# Fitting a nanobody to a DUF3568 family protein

How does a binder hold a surface that mixes polar strands, glycine-rich loops and a few hydrophobic side chains? Nonpolar groups need close-fitting partners, while any polar group that is buried needs a hydrogen bond to replace those it made with water. Our target, a DUF3568 family protein from Methylobacillus sp. MM3, poses both problems. All structures and outcomes here come from computation rather than measurement.

Target sequence: MPLGVTALGVGGSTAVSHTLNGITYRTFTASSGKVKHAALAALNRMEIKIVSTTKQDKTEILNATASGRTIQVQLEPLTSNTTRMRVTATNGGLIYDSATATEIILQTERMMEGSA

Starting nanobody: QVQLQESGGGLVQPGGSLRLSCAASGFTSSNYVMGWFRQAPGKEREFVAASDPSLGTTNYADSVKGRFTISTDNAKNTVYLQMNSLNSGDTAVYYCAAREYYLRGGLTTPLPVYWGQGTQVTVSS

Predicted structure:
């Protein structure tokens, strides 16, 4: 079994998103507040409605819905300038939709680039 | 370990109604999502409706909005699908689906989806 697949692919600081067990992640070199504002803009552009927001320890959790999708976005500050974004999207809470989760991360990245 | 038993399928005329039921047993958690999928011959299984108590929401496929209503009886671990204004496009095997989840600081831990054996709904004149 190659040891590097899971360890190298999980949540690194690269620009590349990664999907493991239906969770898509990306680490941004930015504060959690900045990533949150970009994520909210991305969700709004995609017509995804926020249902609730909670915070556990330092991780902020956005719960949202769109067109039969249940979406959760987690924003975990790793340092003051590094934030891990984790996204899940499912059909009604049941079946994972990794394409939607990936698109949310890509749109967040685009919003981050636009605000430099 | 989770077992799902659908009932209520049958033959109905266009414009008619049916109510499907799915009784669940074997849950190890009080936190679960239940819902319905359907599969017509030669097509992929598609989402119909689900009730997600973690968000307090219900979700419907666009093709059934306004015609189908999902509801639950938590005392019986049972989910229902009221199907009104049925048309030929609703003909399919309807499958109950369920997934347990754990909440840890607001985070959802993914667990496997369980499926029932399905109940046939046929809409024909």

Numbering runs sequentially along each chain, without an antibody scheme. In the starting model, binder Val33, Phe37, Phe47, Val113 and Trp115 gather around the target stretch from Asn91 to Ile95. The binding loop CDR2 lies near target Gly68 and Thr70, and CDR3 reaches target Gln72, Gln74 and Tyr96.

Each trial mutates the template, meaning the best binder so far.

## Trial 1: Tyr52 and Lys99

With tyrosine in place of Asp52 and lysine in place of Arg99, the binder is expected to bind less tightly. In the template, Asp52 only grazes the target, whereas Arg99 in CDR3 hydrogen-bonds to target Tyr96 and the Gly93 backbone. Lysine may not bridge both, but the variant has no reliable pose in which to check.

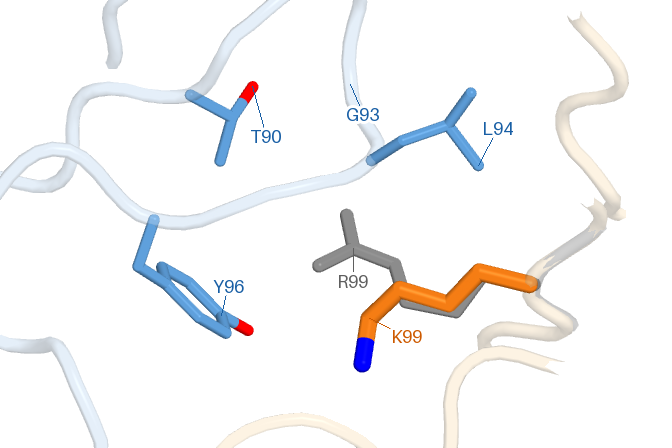
Lysine in place of Arg99, overlaid near target Gly93, Leu94 and Tyr96, with old side chains gray, new ones orange and target residues blue. In every panel, a dashed line is a polar contact in that particular model; the description keeps to bonds found in a majority of the models.

## Trial 2: Phe35, Tyr59 and Asn105

Phenylalanine in place of Gly35, tyrosine in place of Asn59 and asparagine in place of Gly105 together decrease predicted affinity. Gly35 in CDR1 lies near target Leu94, and Asn59 rests against target Gly68 and Gly92. New rings could crowd these spots, though the variant's placement is too uncertain to say.

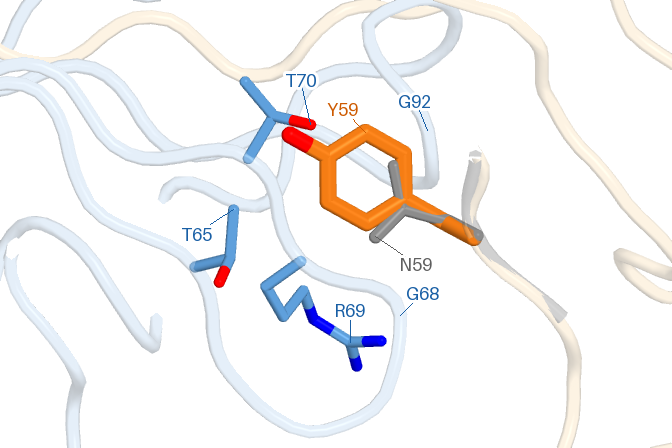
Tyrosine in place of Asn59, overlaid near target Gly68, Thr70 and Gly92.

## Trial 3: Ile33 and Arg110

Applied to this binder, isoleucine in place of Val33 and arginine in place of Pro110 are predicted to benefit binding. Ile33 keeps valine's contacts with target Gly93 and Leu94. Pro110 leans on target Tyr96, while Arg110 reaches Gly93 and hydrogen-bonds to its backbone. A glycine's exposed carbonyl suits arginine's donors, although either mutation could supply the gain. Both enter the template.

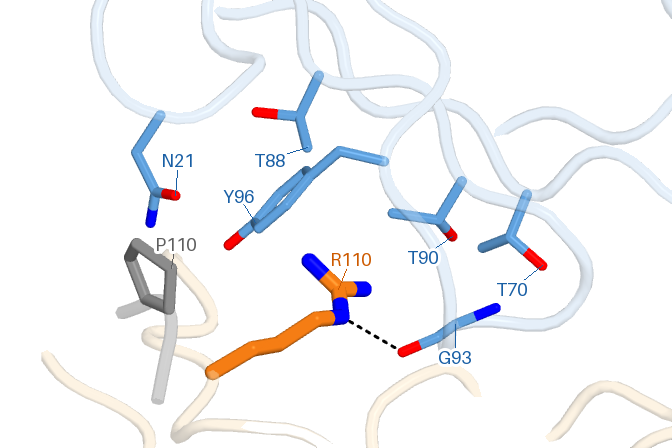
Arginine in place of Pro110, near target Thr90, Gly93 and Tyr96.

## Trial 4: Ser99 and Ile106

Serine in place of Arg99, with isoleucine in place of Gly106, severely compromises predicted affinity. No dependable pose emerges. Serine is probably too short for Arg99's bonds to the backbone of target Gly93 and Leu94, and isoleucine may distort CDR3 where the Gly106 backbone bonds to target Gln72.

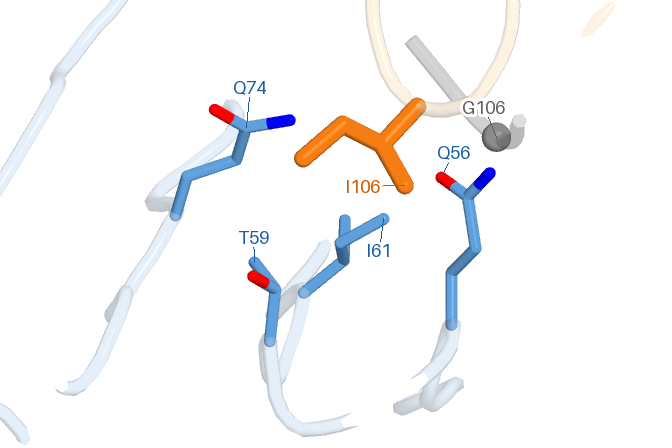
Isoleucine in place of Gly106, overlaid near target Gln56, Ile61 and Gln74.

## Trial 5: Lys52, Ser105 and Trp113

The form with lysine in place of Asp52, serine in place of Gly105 and tryptophan in place of Val113 is predicted to perform far worse than the template. All three original residues touch the target only lightly, and the variant cannot be placed with confidence. Charge reversal or added bulk may be responsible.

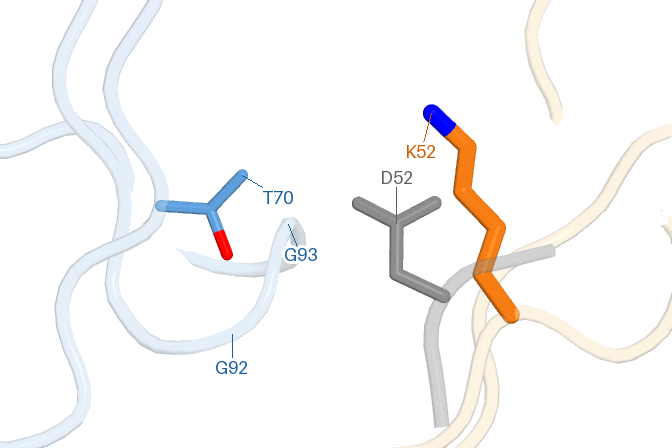
Lysine in place of Asp52, overlaid near target Thr70, Gly92 and Gly93.

## Trial 6: Trp110

With tryptophan in place of Arg110, predicted affinity falls steeply, and the pose becomes uncertain. This single mutation isolates the position: a broad, rigid ring probably cannot follow arginine's flexible path to the target Gly93 backbone.

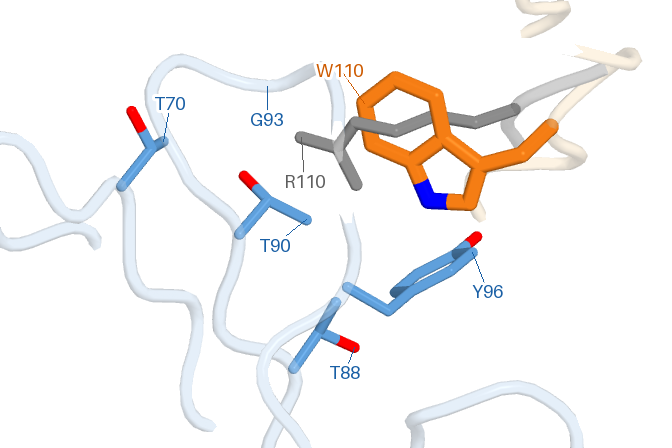
Tryptophan in place of Arg110, overlaid near target Thr90, Gly93 and Tyr96.

## Trial 7: Ile107 and Ile108

With isoleucine in place of both Leu107 and Thr108, the binder is expected to bind more tightly. Leu107 merely brushes the target, but Ile107 settles against target Ile61 and Gln74, suggesting that its branching fits these strands better. Ile108 still only skims target Gln72. Elsewhere, binder Phe37 gains contact with target Asn91, and Arg99 loses its bond to target Gly93. Both isoleucines carry forward.

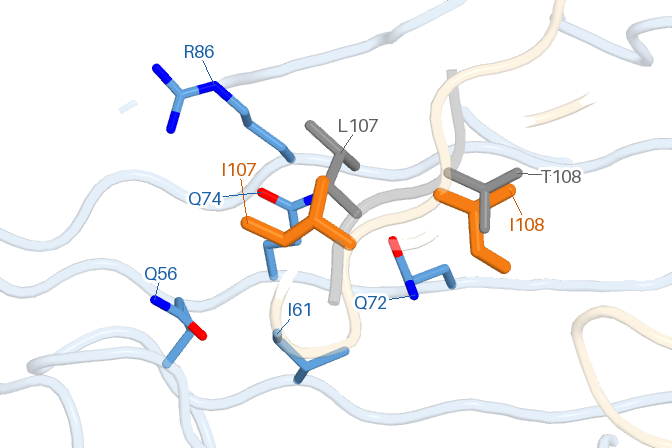
Isoleucine in place of Leu107 and Thr108, near target Ile61, Gln72 and Gln74.

## Trial 8: Asp35 and Gly52

Aspartate in place of Gly35 and glycine in place of Asp52 greatly decrease predicted affinity, leaving no trustworthy pose. A carboxylate beside hydrophobic target Leu94 would be costly to bury, and glycine might loosen CDR2. The trial cannot separate these possibilities.

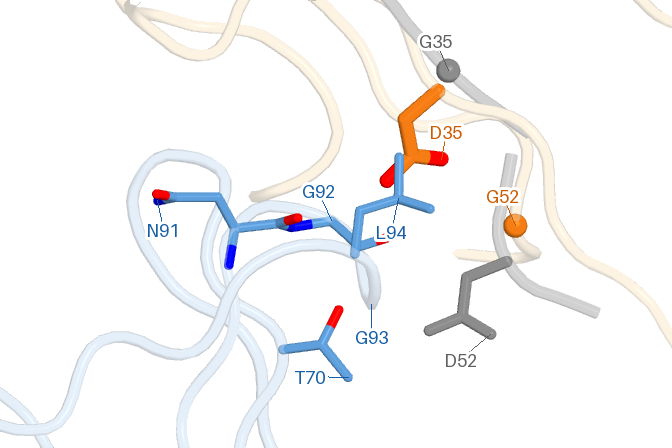
Aspartate in place of Gly35 and glycine in place of Asp52, overlaid near target Thr70, Gly93 and Leu94.

## Trial 9: Val97

Valine in place of Ala97 is predicted to be beneficial for binding. At the base of CDR3, alanine scarcely reaches target Leu94, whereas valine sits against it, probably filling a small hydrophobic gap. Binder Arg110 also recovers its hydrogen bond to the target Gly93 backbone. Val97 joins the template.

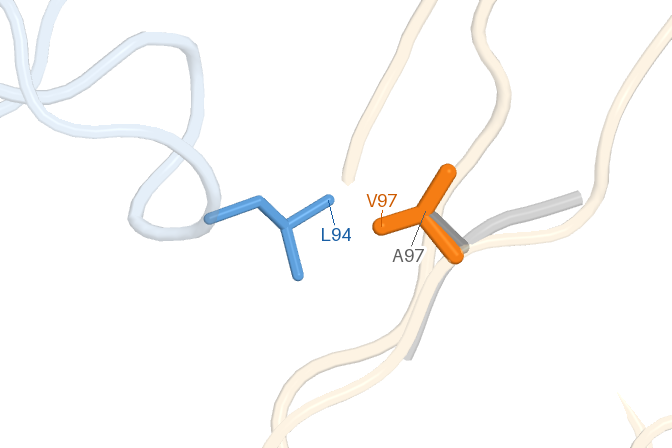
Valine in place of Ala97, beside target Leu94.

## Trial 10: Gly59, Asn105 and Arg106

Glycine in place of Asn59, asparagine in place of Gly105 and arginine in place of Gly106 compromise predicted affinity. Asn105 gains contact with target Gln56, and Arg106 with target Thr54, while keeping the backbone bond to Gln72. However, Gly59 gives up a hydrogen bond to target Thr70 and most of the packing with Gly68 and Gly92. Those losses may outweigh the additions.

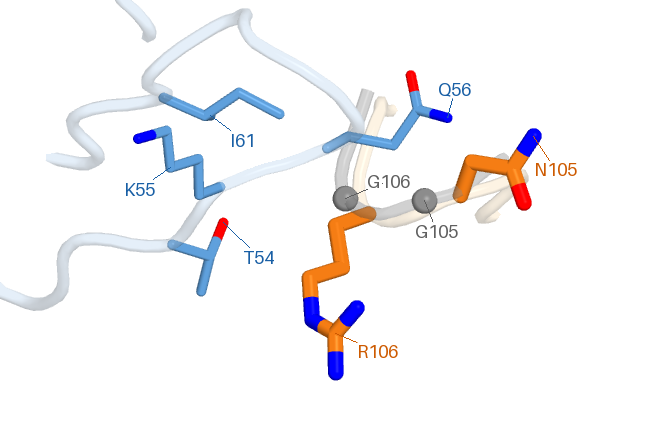
Arginine in place of Gly106 and asparagine in place of Gly105, near target Thr54, Gln56 and Ile61.

## Trial 11: Leu107, Thr108 and Pro110

Restoring leucine in place of Ile107, threonine in place of Ile108 and proline in place of Arg110 gives a form predicted to perform far worse. Positions 107 and 108 disengage, losing the backbone bond that Ile108 now makes to target Gln72. Pro110 only grazes target Asn21, and CDR2 sheds contacts too, suggesting that the whole binder shifts.

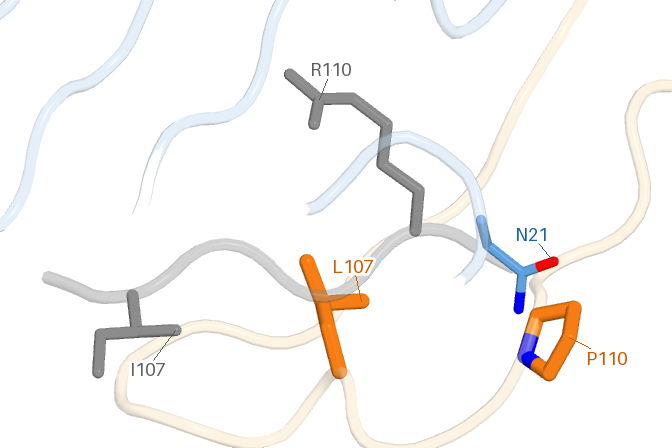
Proline in place of Arg110 and leucine in place of Ile107, with the old binder overlaid on the new pose near target Asn21.

## Trial 12: Phe55, Ile59 and Ile109

With phenylalanine in place of Leu55 and isoleucine in place of both Asn59 and Thr109, predicted affinity climbs. Leu55 meets target Asn63 and Thr70, and the broader ring adds Val51, Ala64 and Ile71, plausibly covering more nonpolar surface. Ile59 trades a hydrogen bond to target Thr70 for packing and keeps Gly68 and Gly92. Position 109 makes no stable contact either way, while binder Asp62 gains a bond to target Ser67. All three mutations carry forward.

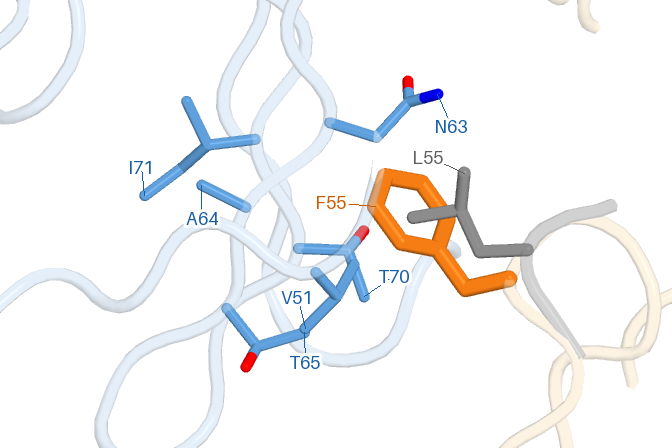
Phenylalanine in place of Leu55, near target Val51, Asn63, Ala64, Thr70 and Ile71.

## Trial 13: Phe59, Leu106 and Glu108

With phenylalanine in place of Ile59, leucine in place of Gly106 and glutamate in place of Ile108, the binder is expected to bind much less tightly. No convincing pose is found. The ring may crowd the target's glycine loops, as proposed for tyrosine, and the other mutations could disturb both backbone bonds to target Gln72.

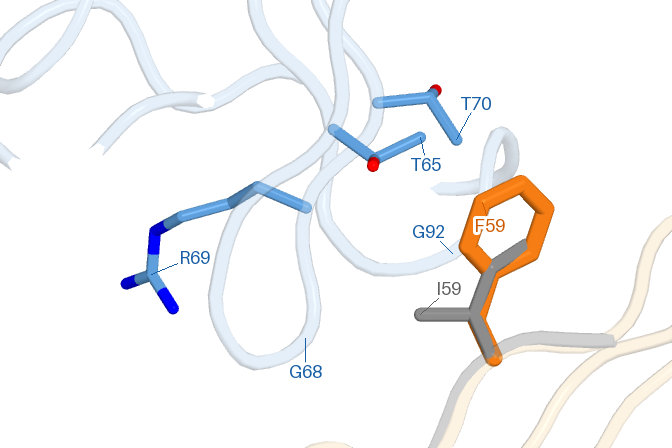
Phenylalanine in place of Ile59, overlaid near target Gly68, Thr70 and Gly92.

## Trial 14: Leu110

Leucine in place of Arg110 sharply decreases predicted affinity. Leucine retains contact with target Tyr96, but misses Thr90 and has no side-chain donor for the Gly93 backbone. Binder Phe55 also loses target Asn63, Thr70 and Ile71, so arginine may help hold the whole binder in position.

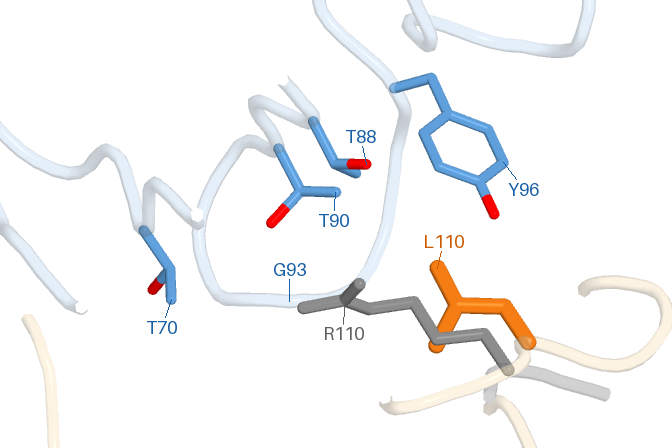
Leucine in place of Arg110, near target Thr90, Gly93 and Tyr96.

## Trial 15: Asn52 and Ser106

Asparagine in place of Asp52 and serine in place of Gly106 are predicted to be detrimental to binding. Ser106 keeps the backbone bond to target Gln72 and adds one to Gln56, as does binder Arg104. Yet Asn52 loses aspartate's faint contacts, and Phe55 parts from target Asn63, Thr70 and Ile71. The new bonds apparently do not repay the lost packing.

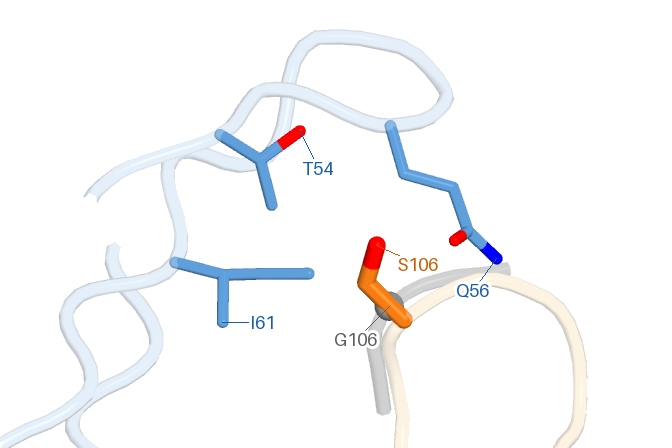
Serine in place of Gly106, near target Thr54, Gln56 and Ile61.

## Trial 16: Leu55 and Ile99

Leucine in place of Phe55, with isoleucine in place of Arg99, badly compromises predicted affinity. Leu55 holds none of the ring's contacts. Ile99 still touches target Leu94, but its side chain cannot bond to that backbone. Binder Arg110 picks up bonds to target Leu94 and Tyr96 while leaving Thr90, and both backbone bonds to Gln72 disappear, suggesting that CDR3 moves.

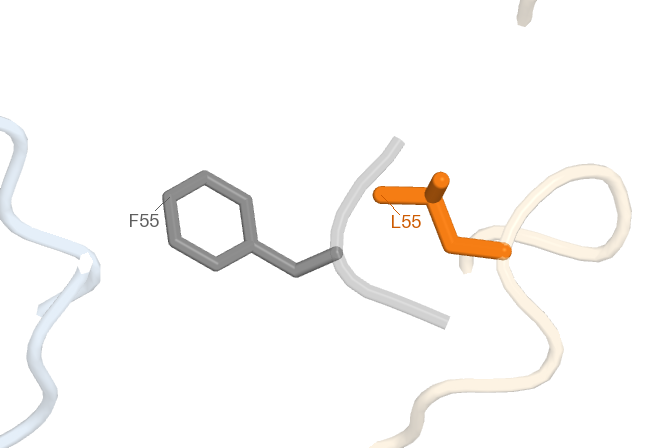
Leucine in place of Phe55, with the old binder overlaid on the new pose and no target residue near enough to draw.

## Trial 17: Ser52 and Lys110

The form with serine in place of Asp52 and lysine in place of Arg110 is predicted to perform far worse, and its pose is unresolved. Lysine preserves the charge but lacks the flat guanidinium group that may fit among target Thr90, Gly93 and Tyr96. Losing Asp52 could matter equally, though its slight contacts do not explain why.

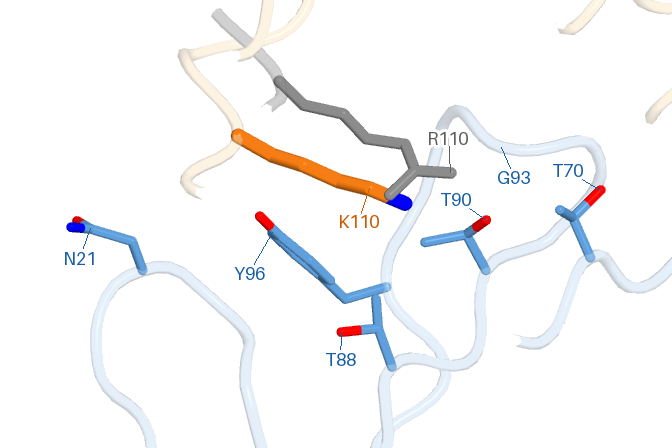
Lysine in place of Arg110, overlaid near target Thr90, Gly93 and Tyr96.

## Trial 18: Leu55 and Pro97

With leucine in place of Phe55 and proline in place of Val97, predicted affinity drops heavily. Leu55 keeps only target Asn63 and Thr70, and Pro97 hardly reaches target Leu94. Proline may also distort the base of CDR3, since Ile108 loses its bond to target Gln72 and Val113 loses target Ile95.

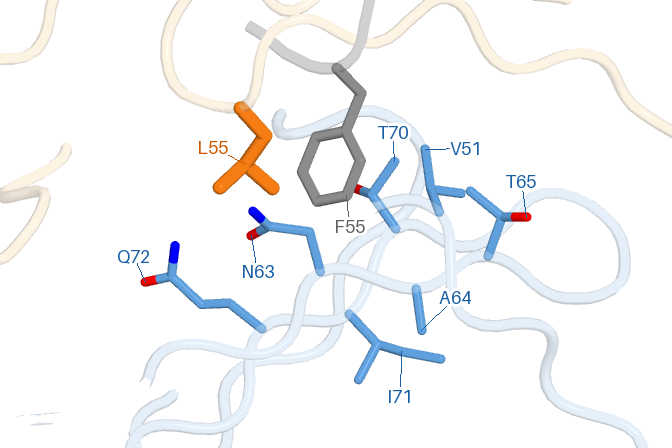
Leucine in place of Phe55, near target Val51, Asn63, Thr70 and Ile71.

## What this target wants

The best design is the template from trial 12. It carries Ile33, Phe55, Ile59, Val97, Ile107, Ile108, Ile109 and Arg110, has a confidently modelled interface, and is predicted to bind far better than the starting nanobody.

Final sequence: QVQLQESGGGLVQPGGSLRLSCAASGFTSSNYIMGWFRQAPGKEREFVAASDPSFGTTIYADSVKGRFTISTDNAKNTVYLQMNSLNSGDTAVYYCVAREYYLRGGIIIRLPVYWGQGTQVTVSS

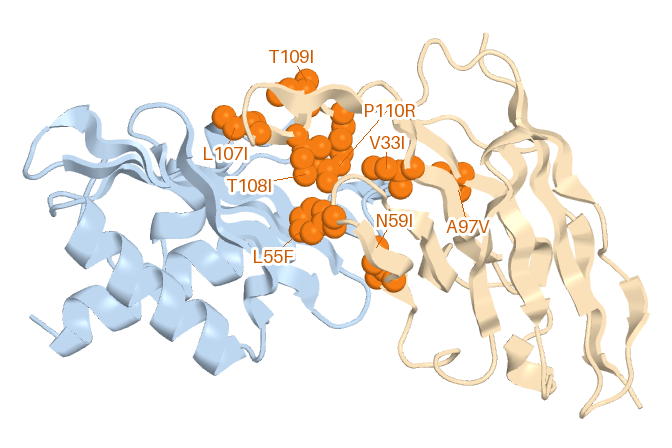
The final complex, with the target pale blue, the binder pale orange and side chains that differ from the start as orange spheres.

The predictions favor hydrophobic cover for target Leu94 and Ile95, supplied by binder Ile33, Phe37, Val97, Val113 and Trp115, with Phe47 against the neighboring loops. They also favor arginines at binder positions 99 and 110, bonding to the backbone of target Leu94 and Gly93, respectively. The evidence is cleanest for Val97 and Arg110, the positions tested alone.

On the flanks, the preferred pattern is an aromatic ring at binder position 55, a medium aliphatic side chain at 59, and isoleucines at 107 and 108, with Gly106 and Ile108 offering backbone bonds to target Gln72.

The predictions argue against tryptophan or leucine at binder position 110. More tentatively, because these mutations always come in groups, they discourage rings at 59 and replacement of Gly35, Asp52, Arg99, Gly105 or Gly106. New contacts at the edge appear to be a poor trade when established packing is lost.